# Nanobody variants against the XerD core-binding domain

The target is the core-binding (CB) domain of the tyrosine recombinase XerD from Vibrio vulnificus.

Target sequence: MQDFGYVEQFLDAMWMERGLAENTLASYRNDLMKLLQWMEANHYRLDFISLSGLQQYQSYLVDQDYKQTSRARMLSAIRRLFQYLH

Starting nanobody, numbered sequentially along the chain: EVQLVESGGGLVQAGGSLRLSCAASGFISSILVTDWYRQAPGKQRVVVASITIRGGTTYSNSVKGRFTISRDNAKNTVYLQMNSLKPEDTAVYYCAAATFSEPAGALVVYWGQGTQVTVSS

Predicted structure:
Amino acid sequence: MQDFGYVEQFLDAMWMERGLAENTLASYRNDLMKLLQWMEANHYRLDFISLSGLQQYQSYLVDQDYKQTSRARMLSAIRRLFQYLH
Amino acid sequence: EVQLVESGGGLVQAGGSLRLSCAASGFISSILVTDWYRQAPGKQRVVVASITIRGGTTYSNSVKGRFTISRDNAKNTVYLQMNSLKPEDTAVYYCAAATFSEPAGALVVYWGQGTQVTVSS
């Protein structure tokens, strides 16, 4: 699936360009895979996700009882992914 | 902070065309997606079209095939080309841009003040 390819490209770039530790890369992967699984279930793609789609994901994380710090980390990973893809 | 200013609204005959502009200024490098919304009299604000930073577009069923959203990165402006306009397209049109705040990563949405579109029959 194309979205998984985007995430793998991002993680490779973070490893090569930033020298991120394996644990940090694994955390990014876990956070982003949760996003992709949710997006697939809700018929979103990274190239076409809307403002309301992003708001839905933020609300979904609250509904799943993630702590605020975990939600911030997960959304920060998403922000960095989108910045890379730009 | 991001500021959005809409322009291009006005009065037009049914079947006509208008092009709306949403000019962004301020801390624009963090914008992930820009949406056009509209609010008809007495109704709730609804999304009409969206464009992502990668250029992917989506449309509501009511405007698909008639409206086109596009972006000019050099001017930091998002456009909504509205063709084959109908009286039911009459509304205040708003642009909205989504960003993630630093460092918390929270989603933040910025809104313009809106531009009136009136389609007469």

All structures and binding outcomes here are computational predictions, and none has been measured.

## 1. G56->D and A96->V

Together, the binder replacements G56->D in CDR2 and A96->V in CDR3 weaken predicted binding. The first puts a charge on a flexible glycine position, and the second adds branched bulk. Neither the starting design nor this candidate docks convincingly, so contacts cannot explain the loss. The starting design remains the incumbent, the best so far.

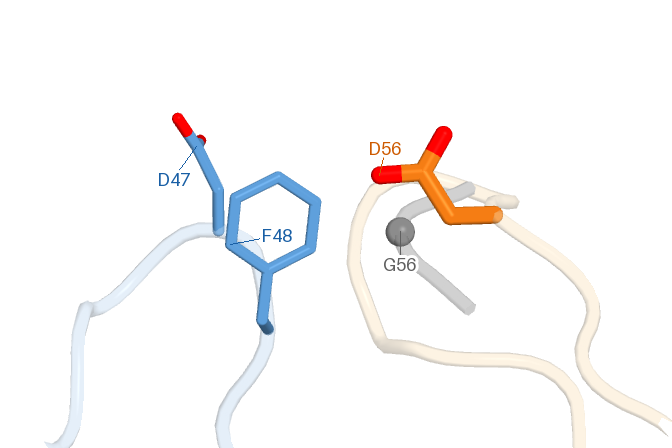
Binder G56->D near target D47 and F48, with the old residue in gray, the new one in orange and target residues in blue. Throughout, dashed lines are the polar contacts of just the one model drawn; the text follows the consensus of the predictions, so the two can differ.

## 2. L107->N

The L107->N variant shows poorer predicted binding. This CDR3 replacement trades a hydrophobic side chain for a polar amide of similar size. Position 107 may therefore prefer a nonpolar group, although there is no reliable pose in which to check that idea. The incumbent keeps its leucine.

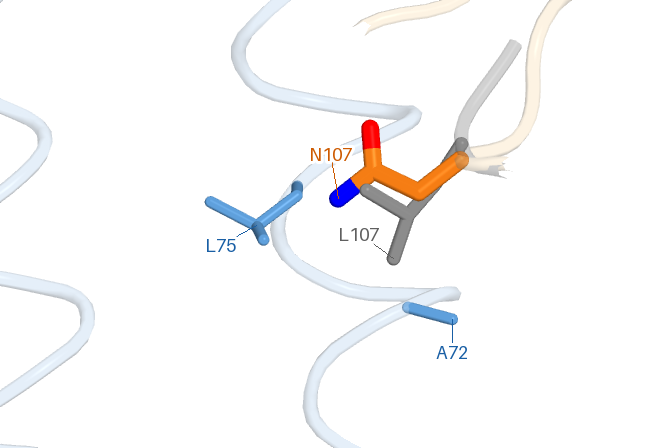
Binder L107->N near target A72 and L75, with the old binder laid onto the new pose.

## 3. R54->W

Binding is modelled for R54->W, which neither helps nor hurts appreciably. Exchanging a positive charge for a broad aromatic ring is a substantial chemical change in CDR2, but with both poses uncertain, the lack of response goes unexplained. The incumbent stands.

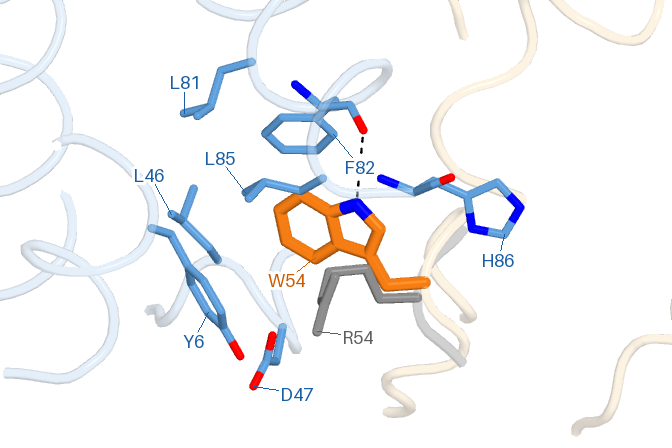
Binder R54->W with target Y6, L46, D47, F82 and L85 among the residues drawn.

## 4. E102->D and G105->L

The predicted consequence of E102->D with G105->L is weakened binding. Both lie in CDR3, where one shortens an acidic side chain and the other adds bulk and restricts the backbone. Either could disturb the loop, but there are no dependable contacts to consult. Neither is kept.

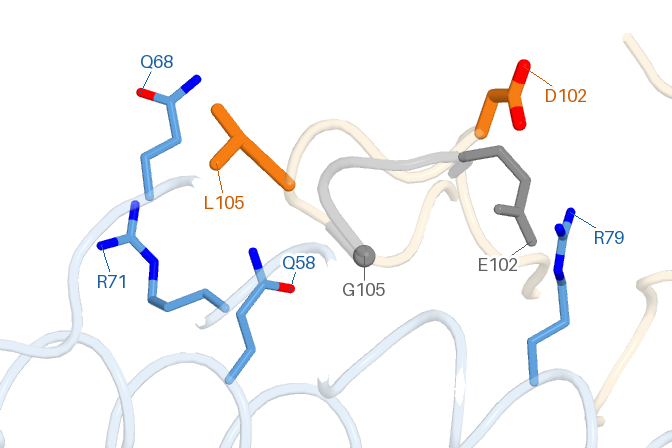
Binder G105->L and E102->D near target Q58, Q68, R71 and R79, with the old binder laid onto the new pose.

## 5. I53->V and T57->G

Per the model, binding after I53->V and T57->G moves upward relative to the incumbent. The nanobody now settles into a credible pose, with its V53 resting against target F82 and L85, a hydrophobic pair that suits valine. Binder G57 makes no lasting contact with the target.

The smaller side chain may fit better at 53, or glycine may let CDR2 adopt a more useful shape. Because the replacements arrive together, neither can claim the gain alone. Both are carried forward.

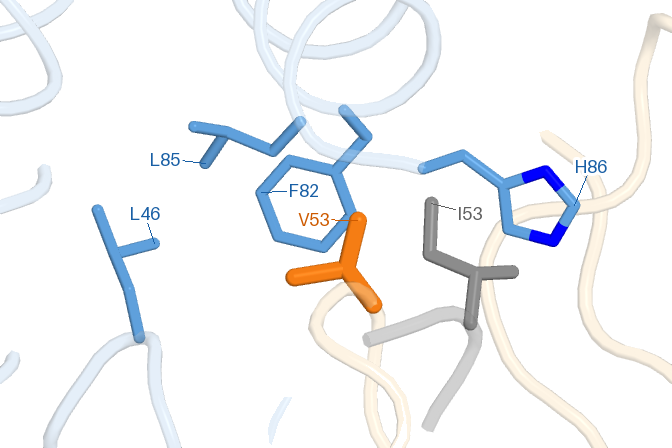
Binder I53->V beside target L46, F82, L85 and H86.

## 6. V33->S

V33->S greatly weakens predicted binding. In the incumbent, this CDR1 valine lies against target L51 and L54, two leucines on a helix. With serine, the nanobody can no longer be placed reliably. A small polar side chain probably covers those leucines poorly, which suggests that this hydrophobic contact helps hold the pose together. V33 stays.

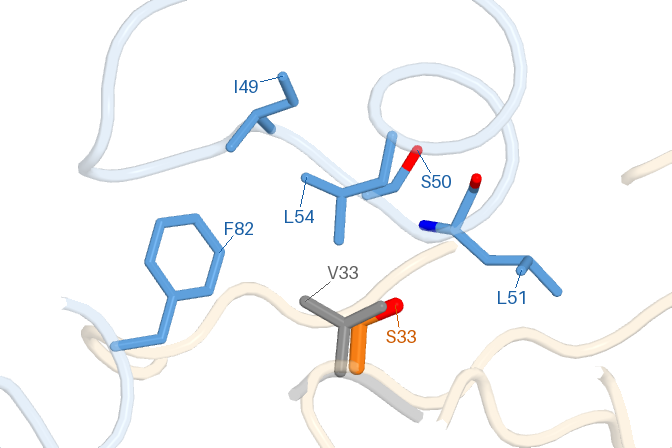
Binder V33->S beside target I49, S50, L51, L54 and F82.

## 7. V33->W and D35->H

The variant with V33->W and D35->H shows far poorer predicted binding. Before the change, binder V33 meets target L51 and L54, and binder D35 also leans on L51. Afterward, the docking is uncertain.

Tryptophan is hydrophobic but much larger than valine, so crowding is plausible. Histidine also changes the shape and charge at 35, however, and the two effects cannot be separated. Both replacements are dropped.

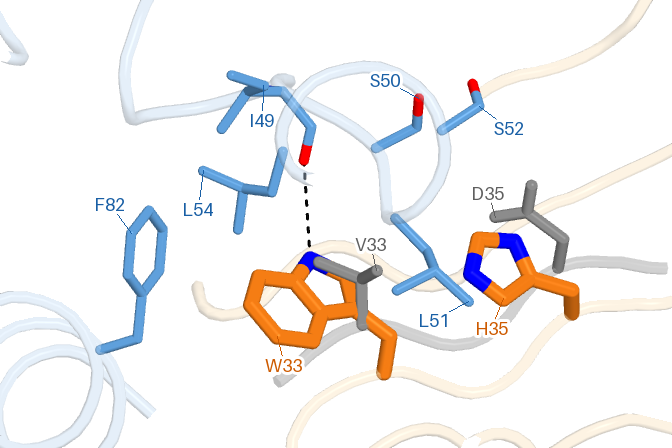
Binder V33->W and D35->H near target I49, S50, L51, S52, L54 and F82.

## 8. L32->Y and V109->Y

Binding is computed for L32->Y with V109->Y, a pairing that hurts it. The incumbent's L32, in CDR1, nestles among target L54, R79 and F82, while its V109, in CDR3, touches target L51. The candidate has no trustworthy pose. One or both sites may lack room for a rigid ring tipped with a hydroxyl. The incumbent is unchanged.

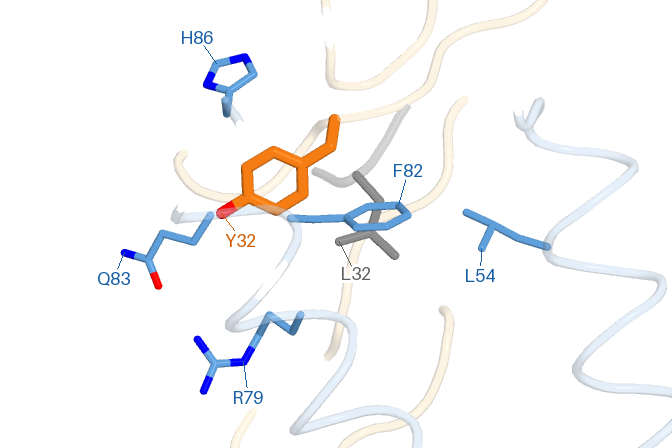
Binder L32->Y among target L54, R79, F82, Q83 and H86.

## 9. V33->K

The expected consequence of V33->K is weakened binding. Lysine forms a hydrogen bond to the backbone of target I49 and lies along I49, S50, L54 and F82, but it gives up valine's contact with target L51.

Touching more residues need not make a better interface. The cost of drawing a charged group out of water into a largely hydrophobic patch may outweigh the new hydrogen bond. The incumbent retains valine.

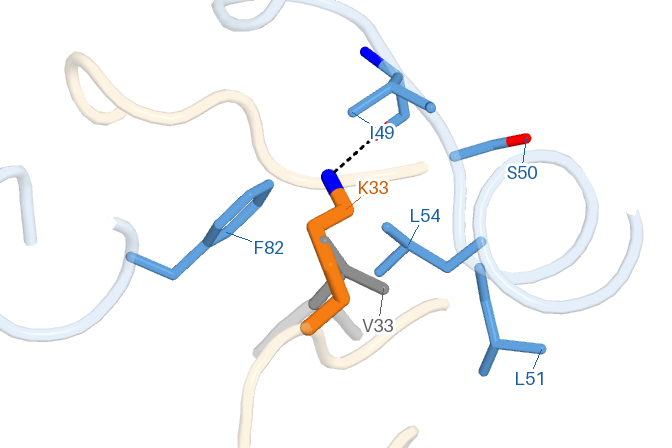
Binder V33->K beside target I49, S50, L51, L54 and F82.

## 10. L107->F

Per the model, binding after L107->F moves sharply upward from the incumbent. The binder's leucine touches target L54, Q55 and Q58. Phenylalanine keeps L54 and Q58, leaves Q55, and reaches target L75, I78 and R79. The hydrogen bond from its backbone to Q58 persists.

The broad ring probably fills a hydrophobic space between target helices more completely. Elsewhere, binder L32 gains target Q83 and binder V109 gains Q55. Binder L32 and V33 both lose target L54, and binder S29 loses its backbone hydrogen bond to Q83. This candidate becomes the incumbent.

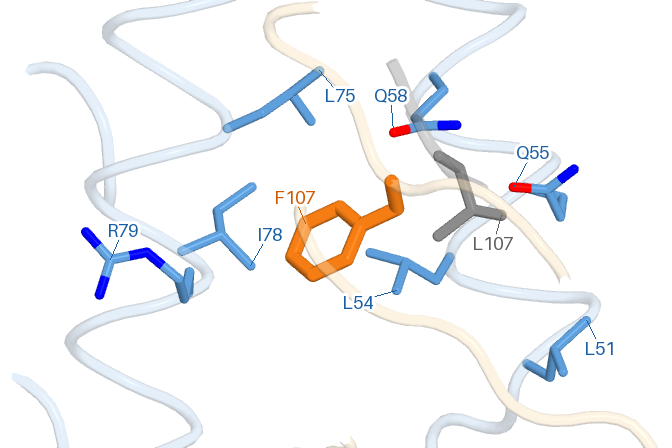
Binder L107->F among target L51, L54, Q55, Q58, L75, I78 and R79.

## 11. T52->N and F107->L

Combining T52->N with F107->L greatly weakens predicted binding. Returning to leucine regains target Q55 but surrenders L75, I78 and R79. In CDR2, threonine hydrogen-bonds to the backbone of target D47 and presses against D47 and F48. Asparagine bonds to the backbones of target L46, D47 and I49, but loses that packing.

Given the previous candidate, removing the ring is likely a major cause, while the asparagine's own effect remains unknown. T52 and F107 stay.

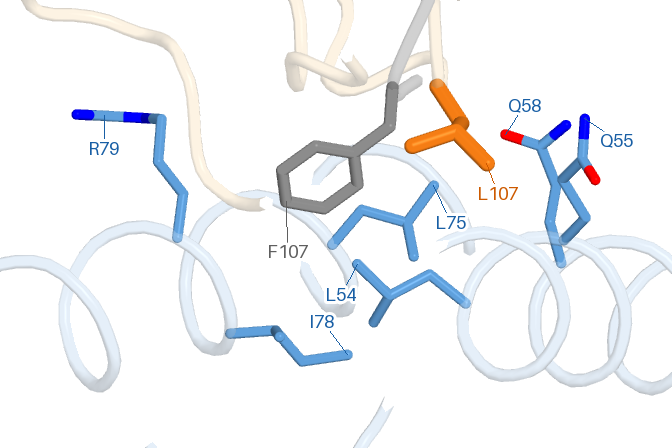
Binder F107->L among target L54, Q55, Q58, L75, I78 and R79.

## 12. R54->Y and A96->S

The variant carrying R54->Y and A96->S shows poorer modelled binding. Binder R54 contacts target Y6, D47 and L85, with a salt bridge to D47 and a hydrogen bond to the L85 backbone. Tyrosine keeps only the packing against Y6 and D47, and neighbouring binder V53 loses target H86.

Binder position 96 only grazes target L51 with either side chain. The visible losses thus point toward position 54, without showing which one matters or excluding an effect of serine. Neither replacement is adopted.

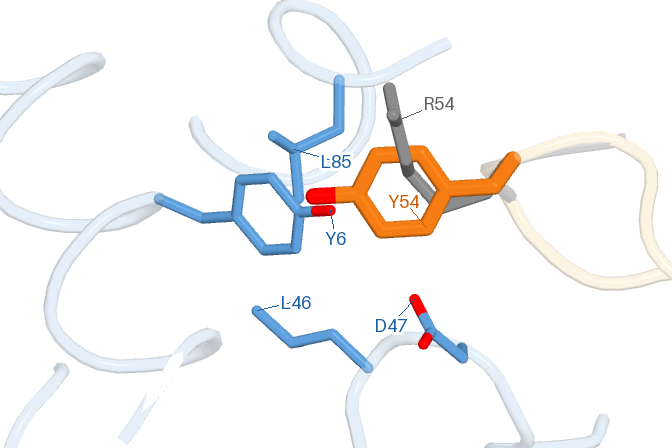
Binder R54->Y near target Y6, L46, D47 and L85.

## 13. S30->D

Binding is modelled for S30->D, which leaves it about the same. This CDR1 serine just brushes target Q83, whereas aspartate hydrogen-bonds to Q83 and forms a salt bridge with target R79. Meanwhile, binder L32 loses its contact with R79. That loss, along with the cost of stripping water from charged groups, may cancel the benefit. The incumbent keeps S30.

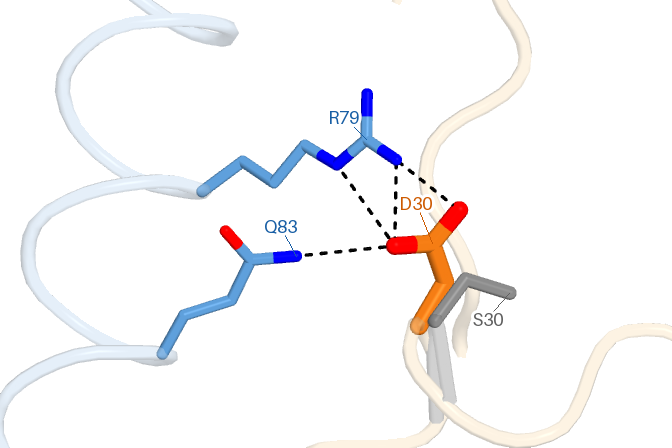
Binder S30->D beside target R79 and Q83.

## 14. R54->L and T99->A

The predicted consequence of R54->L with T99->A is strengthened binding. Leucine gives up arginine's salt bridge, hydrogen bond and contact with target Y6, and sits against target D47, F82 and L85. Binder position 99, in CDR3, has no persistent target contact before or after.

Nearby, binder V33 and S50 both gain the target's S50, and the backbone of binder V53 hydrogen-bonds to target H86. Binder L32 loses target R79 and Q83, and binder R71 loses H86. Covering the hydrophobic F82 and L85 may be worth more than the salt bridge, although alanine could contribute through loop shape. Both replacements join the incumbent.

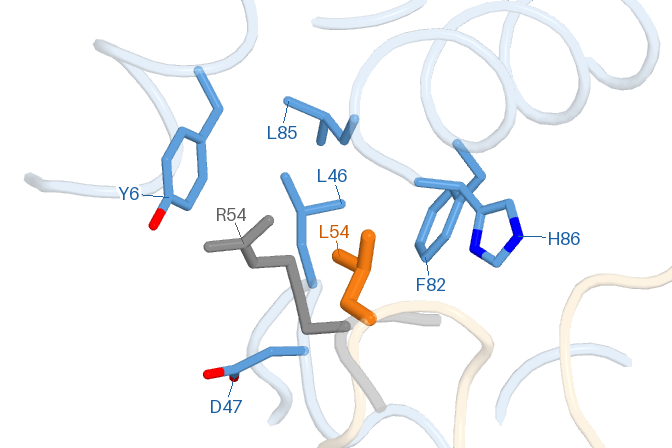
Binder R54->L among target Y6, L46, D47, F82, L85 and H86.

## 15. A98->L

Per the model, binding after A98->L rises above that of the incumbent. Alanine at this CDR3 position reaches only target L51, while leucine extends along the helix to target L54 and Q55 as well. The longer nonpolar side chain plausibly fills space that alanine leaves empty.

Binder L32 also gains target I78 and R79, and framework N73 gains a hydrogen bond to target H86. In exchange, binder V53 loses its bond to H86 and binder F107 loses R79. L98 is carried forward.

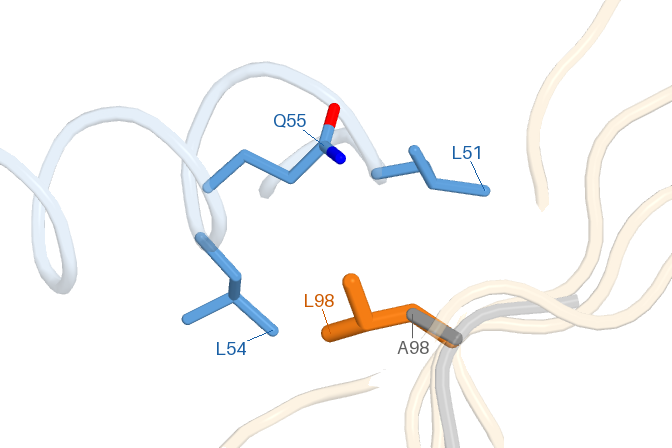
Binder A98->L beside target L51, L54 and Q55.

## 16. V33->Y and G56->M

Together, V33->Y and G56->M weaken predicted binding. Tyrosine preserves valine's contacts with target S50 and L51 and adds a hydrogen bond to the target I49 backbone. Methionine loses glycine's backbone-to-backbone hydrogen bond with target D47 and finds no stable contact of its own.

Binder T52 also loses target F48 and I49, and binder L32 loses target L54. New contacts from binder V53 to target L46 and L85, and from binder F100 to target A72, apparently do not compensate. Methionine may distort CDR2, or tyrosine may crowd its neighbours. Both are discarded.

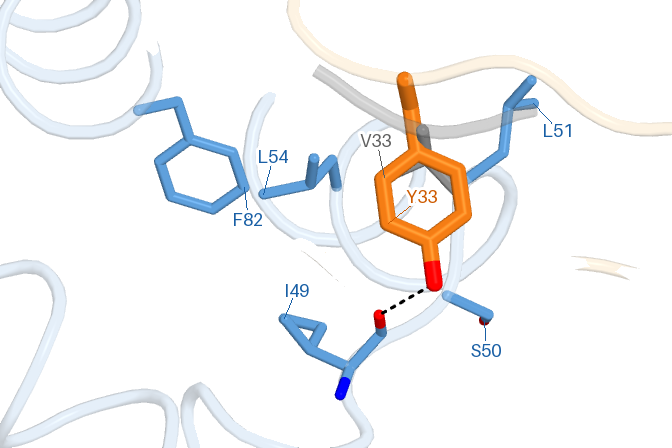
Binder V33->Y beside target I49, S50, L51, L54 and F82.

## The resulting design

Candidate 15 is the best overall, with far better predicted binding than the start and a confidently modelled interface. It carries I53->V, R54->L, T57->G, A98->L, T99->A and L107->F.

Final sequence: EVQLVESGGGLVQAGGSLRLSCAASGFISSILVTDWYRQAPGKQRVVVASITVLGGGTYSNSVKGRFTISRDNAKNTVYLQMNSLKPEDTAVYYCAALAFSEPAGAFVVYWGQGTQVTVSS

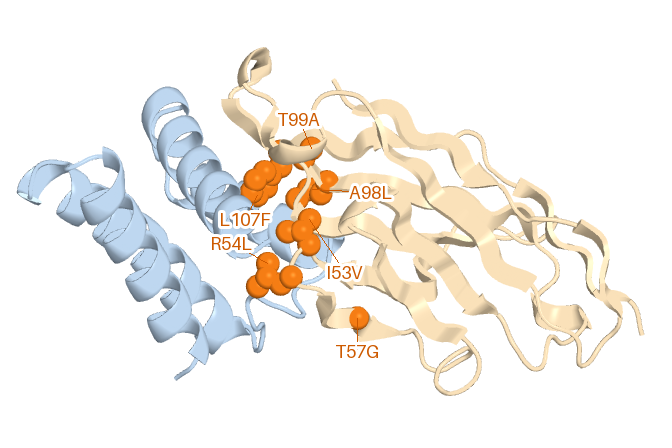
The whole final complex, with the target in pale blue, the binder in pale orange and side chains that differ from the start as orange spheres.

## What this target wants from a binder

The predictions favor well-fitted hydrophobic cover over target L51, L54, L75, I78, F82 and L85. The clearest evidence comes from single replacements in CDR3: phenylalanine at binder position 107 spans target L54, L75 and I78, and leucine at 98 covers target L51, L54 and Q55. Binder F100 and V109 extend this surface, though neither is tested alone.

In CDR1, the predictions favor the aliphatic L32 and compact V33. In CDR2, they favor valine at 53 and leucine at 54, both against target F82, with the caveat that each arrives alongside another replacement. Binder T52 and G56 hold the target's loop through hydrogen bonds to the D47 backbone, and framework N73 bonds to target H86.

The predictions argue against serine or lysine at binder position 33 and asparagine at 107. Large aromatics at 32, 33 or 109, and replacement of G56, also look unfavorable, though only in paired changes. Above all, they discourage trading away close packing for an extra hydrogen bond or salt bridge.